# Side-chain changes in a minibinder against a Bacteroidota TPR protein

The target was a tetratricopeptide TPR_1 repeat-containing protein from Bacteroidota, possibly a single domain of it.

Target sequence: MNRLEKLHEFLNAEPNDPFLKYALATEYLRINNHQEALKFYLDLVKNHEDYVGTYYHLGKLYEALGEKEKALATYEKGIDVARKIKDQHALSELLGVYNNLQDELYD

Starting minibinder, 85 residues: SLQEELDQKVIEFVFLEGIEEILEIAKEFREEENPKMEKYEKKFDKLLKKFFKQVEGLNPDGVEEFKLHLTDLVKFYIDVLKASQ

The site centred on the target's Phe10, Phe19, Tyr22 and Tyr51, alongside charged residues such as Arg3, Asp17 and Arg30. Binder helix 1 lay against target Arg3, Phe10 and Phe19, while helix 3 ran from target Arg30 past Phe19 and Tyr22 to Tyr51.

All structures and outcomes here were computed, and none was measured in the laboratory. Each variant was built on, and compared with, the best design so far, called the baseline.

## Tryptophan in place of Tyr77

Tryptophan in place of Tyr77, on helix 3, was predicted to diminish binding. The tyrosine had hydrogen-bonded to target Asp17 and rested against Phe19. The variant could not be placed reliably, so crowding by the larger ring was only a possible explanation.

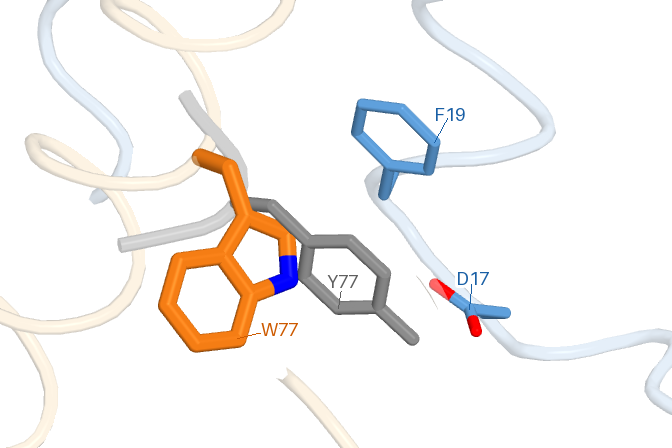
Tryptophan (orange) in place of Tyr77 (gray), with target Asp17 and Phe19 (blue). These views use one predicted model apiece and draw its polar contacts as dashes; a bond that most other predictions lack is treated as absent in the text.

## Isoleucine in place of Leu16, glutamine in place of Ala83

With isoleucine in place of Leu16 and glutamine in place of Ala83, the design was predicted to bind far more tightly and became the baseline. On helix 1, Ile16 kept leucine's contacts with target Arg3 and Lys6. On helix 3, Gln83 still touched target Tyr51 but also reached Asp50, hydrogen-bonding to its backbone. Elsewhere, binder Asp72 gained a hydrogen bond to target His57. Neither mutation could be credited alone.

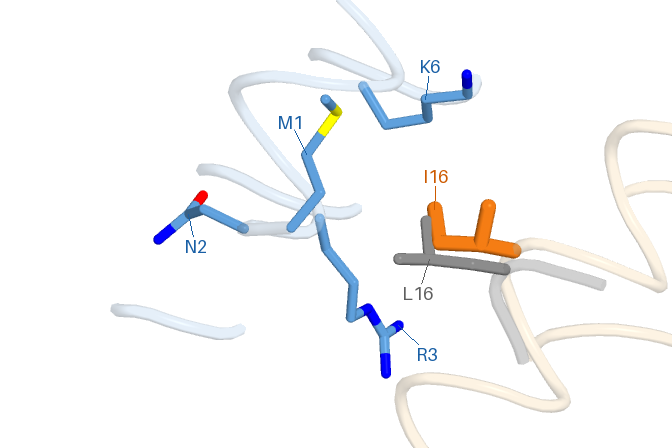
Isoleucine in place of Leu16, with target Met1, Arg3 and Lys6.

## Aspartate in place of Glu12

Aspartate in place of Glu12, on helix 1, was predicted to boost binding and was carried forward. Both acids lay against target Arg3, but only aspartate formed a salt bridge with it. The shorter side chain probably positioned its charge better.

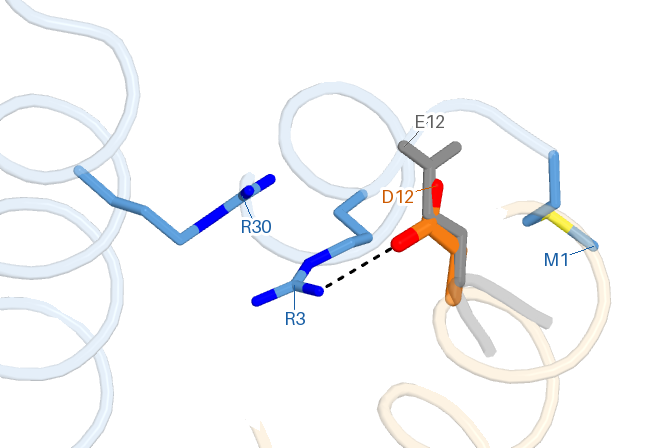
Aspartate in place of Glu12, with target Met1, Arg3 and Arg30.

## Glutamine in place of Ile16, valine in place of Asp72

A variant combining glutamine in place of Ile16 with valine in place of Asp72 was predicted to bind far more weakly. Ile16 had contacted target Met1, Arg3, Lys6 and Phe10, while Asp72 had hydrogen-bonded to target Tyr22 and His57, which valine's side chain cannot do. No dependable complex emerged, and either mutation could have been responsible.

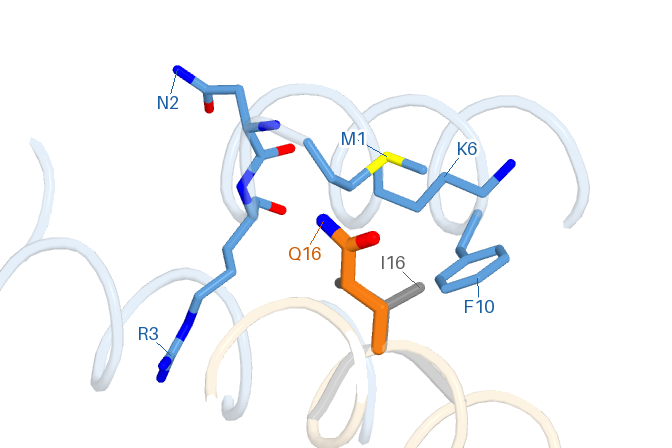
Glutamine in place of Ile16, laid onto the baseline's pose beside target Met1, Arg3, Lys6 and Phe10.

## Glutamine in place of Leu73

Glutamine in place of Leu73, on helix 3, was predicted to diminish binding. Both side chains sat against target Phe19, Tyr22 and Ala23. The likely cost was burying a polar amide in this largely nonpolar patch.

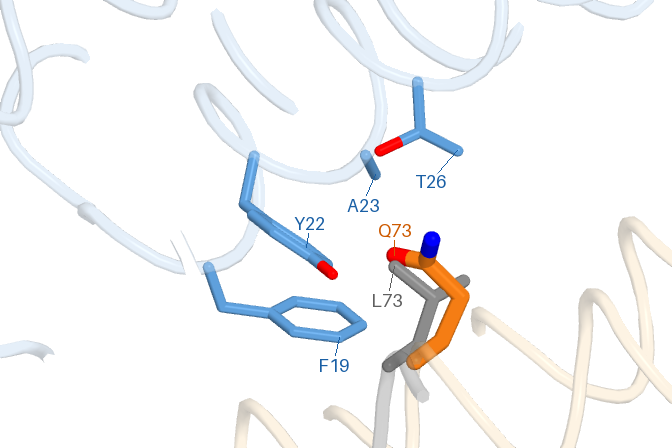
Glutamine in place of Leu73, with target Phe19, Tyr22 and Ala23.

## Valine in place of Leu73

With valine in place of Leu73, the binder was predicted to bind much more weakly. It touched the same target residues, so the contacts did not explain the result. Since the longer glutamine had cost less, reach may have mattered even more than hydrophobicity.

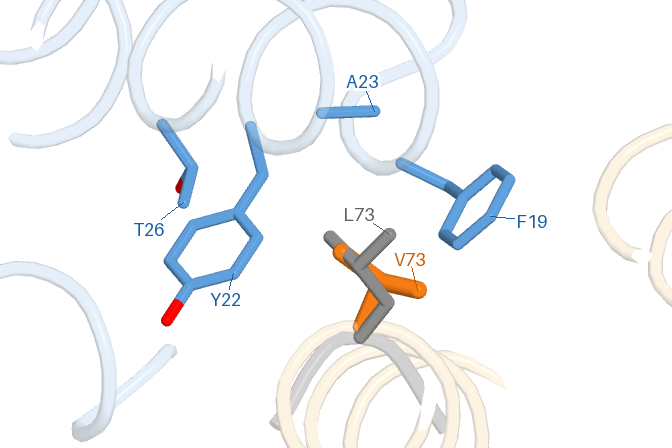
Valine in place of Leu73, with target Phe19, Tyr22 and Ala23.

## Glutamate in place of Phe15

Glutamate in place of Phe15, on helix 1, was predicted to diminish binding sharply. The ring had rested on target Arg3. Glutamate instead formed a salt bridge with target Arg30 but approached the like-charged Glu27, and binder Ile16 and Ile19 lost contact with target Phe10. Repulsion and lost packing apparently outweighed the new charge pairing.

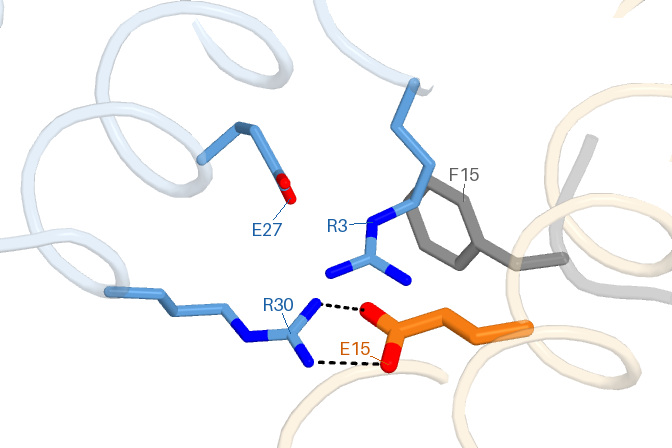
Glutamate in place of Phe15, with target Arg3, Glu27 and Arg30.

## Leucine in place of Asp79

Putting leucine in place of Asp79, on helix 3, gave a variant predicted to bind more weakly. Aspartate had hydrogen-bonded to the backbone of target Val52. Leucine only grazed target Val52, Gly53 and Asp87, seemingly too little to repay the lost bond.

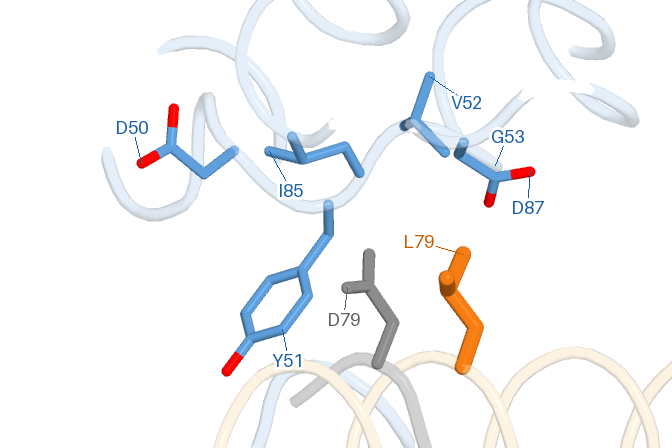
Leucine in place of Asp79, with target Val52, Gly53 and Asp87.

## Glutamate in place of Ile16

Glutamate in place of Ile16 was predicted to diminish binding greatly, and the variant had no trustworthy bound arrangement. An acid might seem suited to target Arg3 and Lys6, but isoleucine had also touched the nonpolar Met1 and Phe10. The position probably depended on hydrophobic packing, which the long stems of arginine and lysine can also supply.

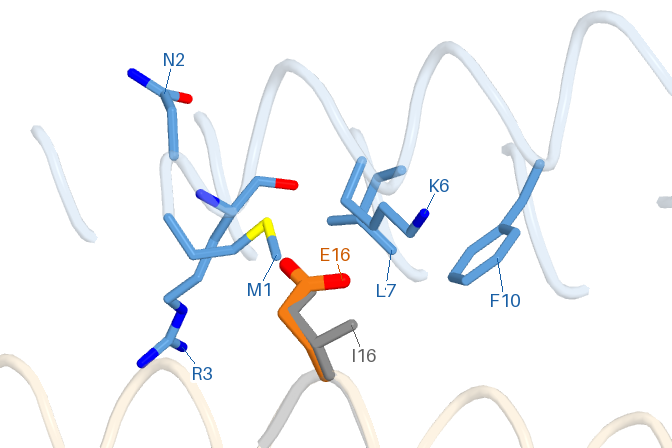
Glutamate in place of Ile16, laid onto the baseline's pose beside target Met1, Arg3, Lys6 and Phe10.

## Tyrosine in place of Phe76

With tyrosine in place of Phe76, on helix 3, the design was predicted to bind far more weakly. Phenylalanine had nestled among target Phe19, Tyr22 and Tyr51. The variant's placement was uncertain, but the added hydroxyl may have lacked room or a polar partner.

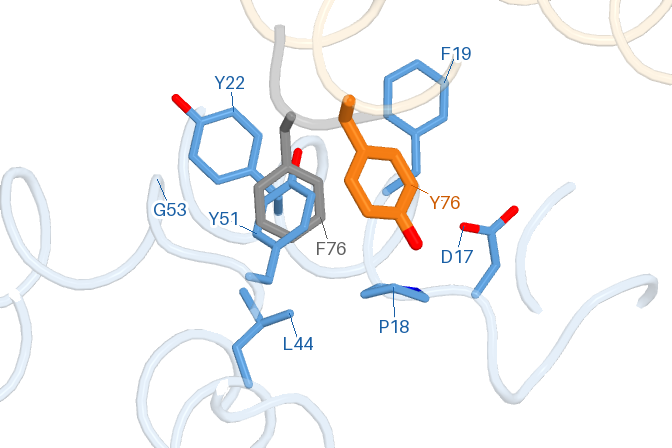
Tyrosine in place of Phe76, with target Phe19, Tyr22 and Tyr51.

## Isoleucine in place of Phe76

Isoleucine in place of Phe76 was predicted to diminish binding severely. It retained target Tyr22 and Tyr51 and reached Gly53, but lost Phe19. Binder Gln83 also stopped packing against target Asp50 and Tyr51. A smaller, branched side chain seemed unable to replace the flat ring.

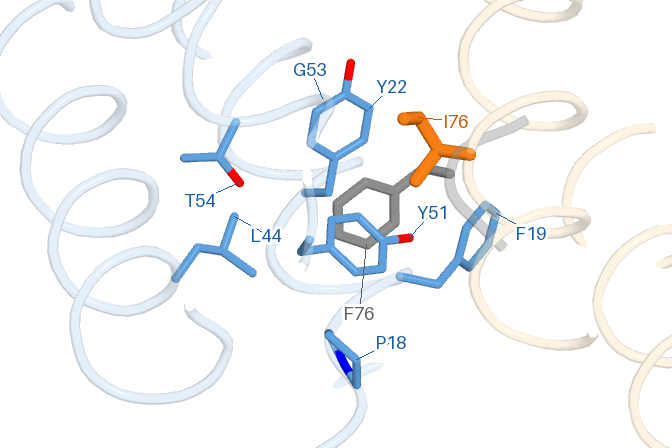
Isoleucine in place of Phe76, with target Phe19, Tyr22, Tyr51 and Gly53.

## Glutamine in place of Tyr77

The variant with glutamine in place of Tyr77 was predicted to bind more tightly and became the baseline. Glutamine stayed against target Phe19 without tyrosine's hydrogen bond to Asp17, and binder Phe76 gained contact with target Pro18. Together with the tryptophan result, this suggested that less bulk here let the neighbouring ring settle better.

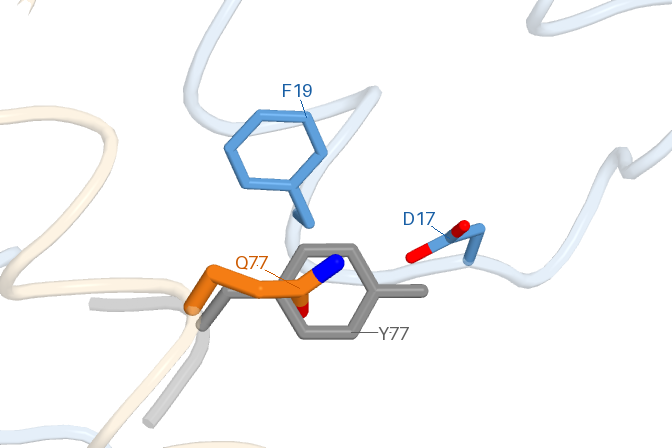
Glutamine in place of Tyr77, with target Asp17 and Phe19.

## Tyrosine in place of Phe15, isoleucine in place of Leu23

Tyrosine in place of Phe15 and isoleucine in place of Leu23, both on helix 1, together left predicted binding about the same and were not kept. Tyr15 still met target Arg3, and Ile23 still met target Phe10, Phe19 and Leu20, although binder His69 lost its hydrogen bonds. Both conservative mutations appeared tolerable, unless their effects cancelled.

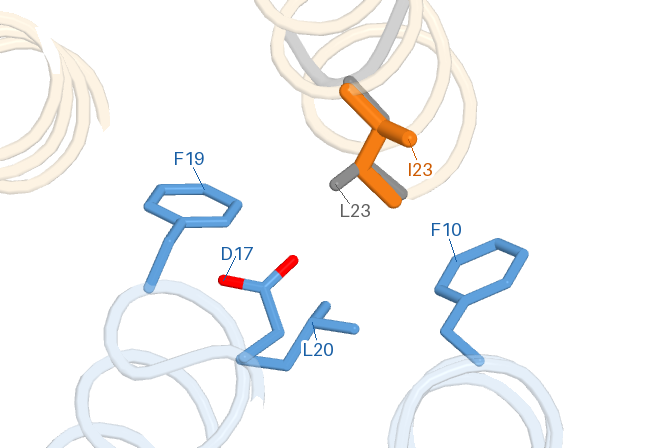
Isoleucine in place of Leu23, with target Phe10, Phe19 and Leu20.

## Leucine in place of Asp79, alongside Gln77

On the baseline carrying Gln77, leucine in place of Asp79 was predicted to diminish binding. This time leucine packed against target Val52, but the backbone hydrogen bond was again missing. Binder Glu65 also lost its salt bridge to target Arg30, and binder Asp72 its hydrogen bond to target His57. Packing seemed a poor substitute for the polar anchor.

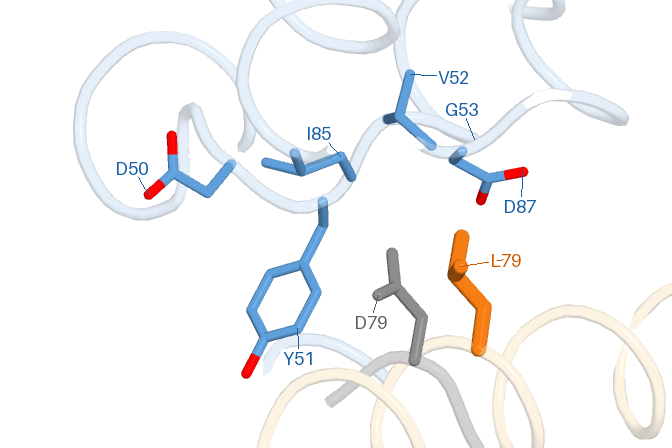
Leucine in place of Asp79, with target Tyr51, Val52 and Gly53.

## Tyrosine in place of Leu73

With tyrosine in place of Leu73, the binder was predicted to bind far more weakly, and no convincing complex was obtained. The ring was plausibly too large for the space leucine had filled between target Phe19, Tyr22 and Ala23.

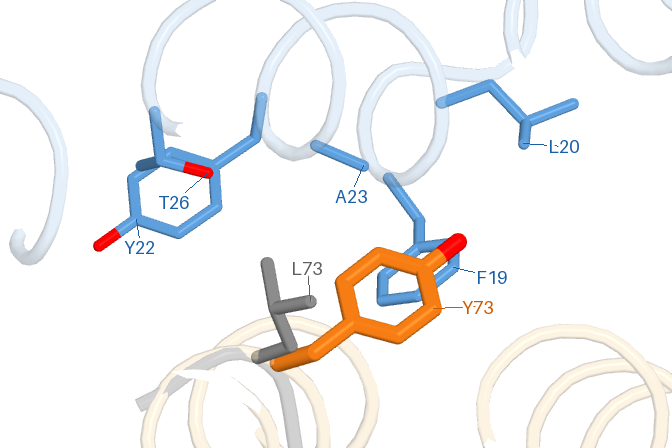
Tyrosine in place of Leu73, laid onto the baseline's pose beside target Phe19, Tyr22 and Ala23.

## Methionine in place of His69

Methionine in place of His69, on helix 3, left predicted binding essentially unchanged, so histidine stayed. Hydrogen bonds to target Arg3 and Thr26 gave way to packing against Thr26 and Glu27. Those bonds apparently contributed little, or the packing made up for them.

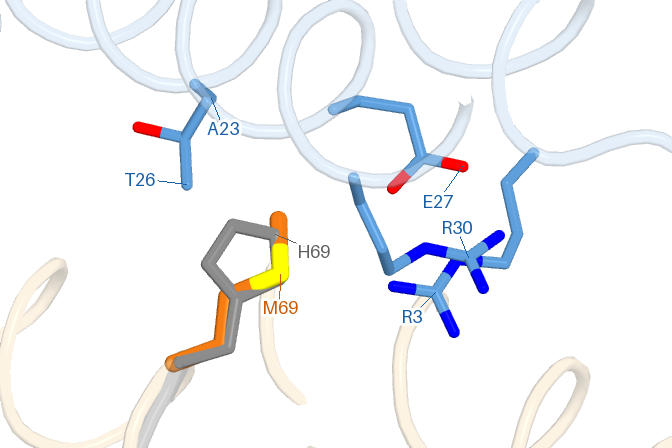
Methionine in place of His69, with target Arg3, Thr26 and Glu27.

## The final design and the target's preferences

The best design overall: SLQEELDQKVIDFVFIEGIEEILEIAKEFREEENPKMEKYEKKFDKLLKKFFKQVEGLNPDGVEEFKLHLTDLVKFQIDVLKQSQ

It carried aspartate in place of Glu12, isoleucine in place of Leu16, and glutamine in place of both Tyr77 and Ala83. It was predicted to bind far more tightly than the start, with a confidently modelled interface.

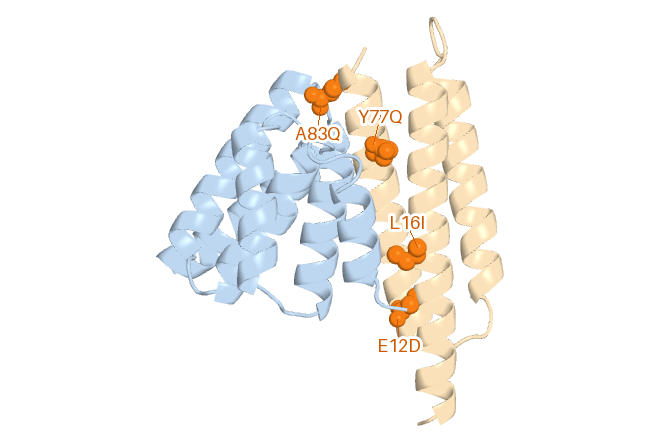
The final complex, with the target pale blue, the binder pale orange and the side chains that differ from the start as orange spheres.

The predictions favored closely fitted nonpolar side chains at the core: leucine at binder position 73 and phenylalanine at 76, both against target Phe19 and Tyr22. On helix 1 they favored an aromatic ring at 15 and a hydrophobic residue such as isoleucine at 16, both beside target Arg3.

Around this core, they favored aspartate at 12 to pair with target Arg3, aspartate at 79 to bond with the target backbone, and glutamine at 77. The hydrogen bonds of binder Asp72 and Gln83 looked useful, though neither position was changed alone. Binder positions 23 and 69 appeared more forgiving.

The changes to avoid, by these predictions, were glutamate at binder position 15 or 16, a shorter, bulkier or polar residue at 73, an added hydroxyl or a lost ring at 76, extra bulk at 77, and trading the hydrogen bond at 79 for nonpolar contact.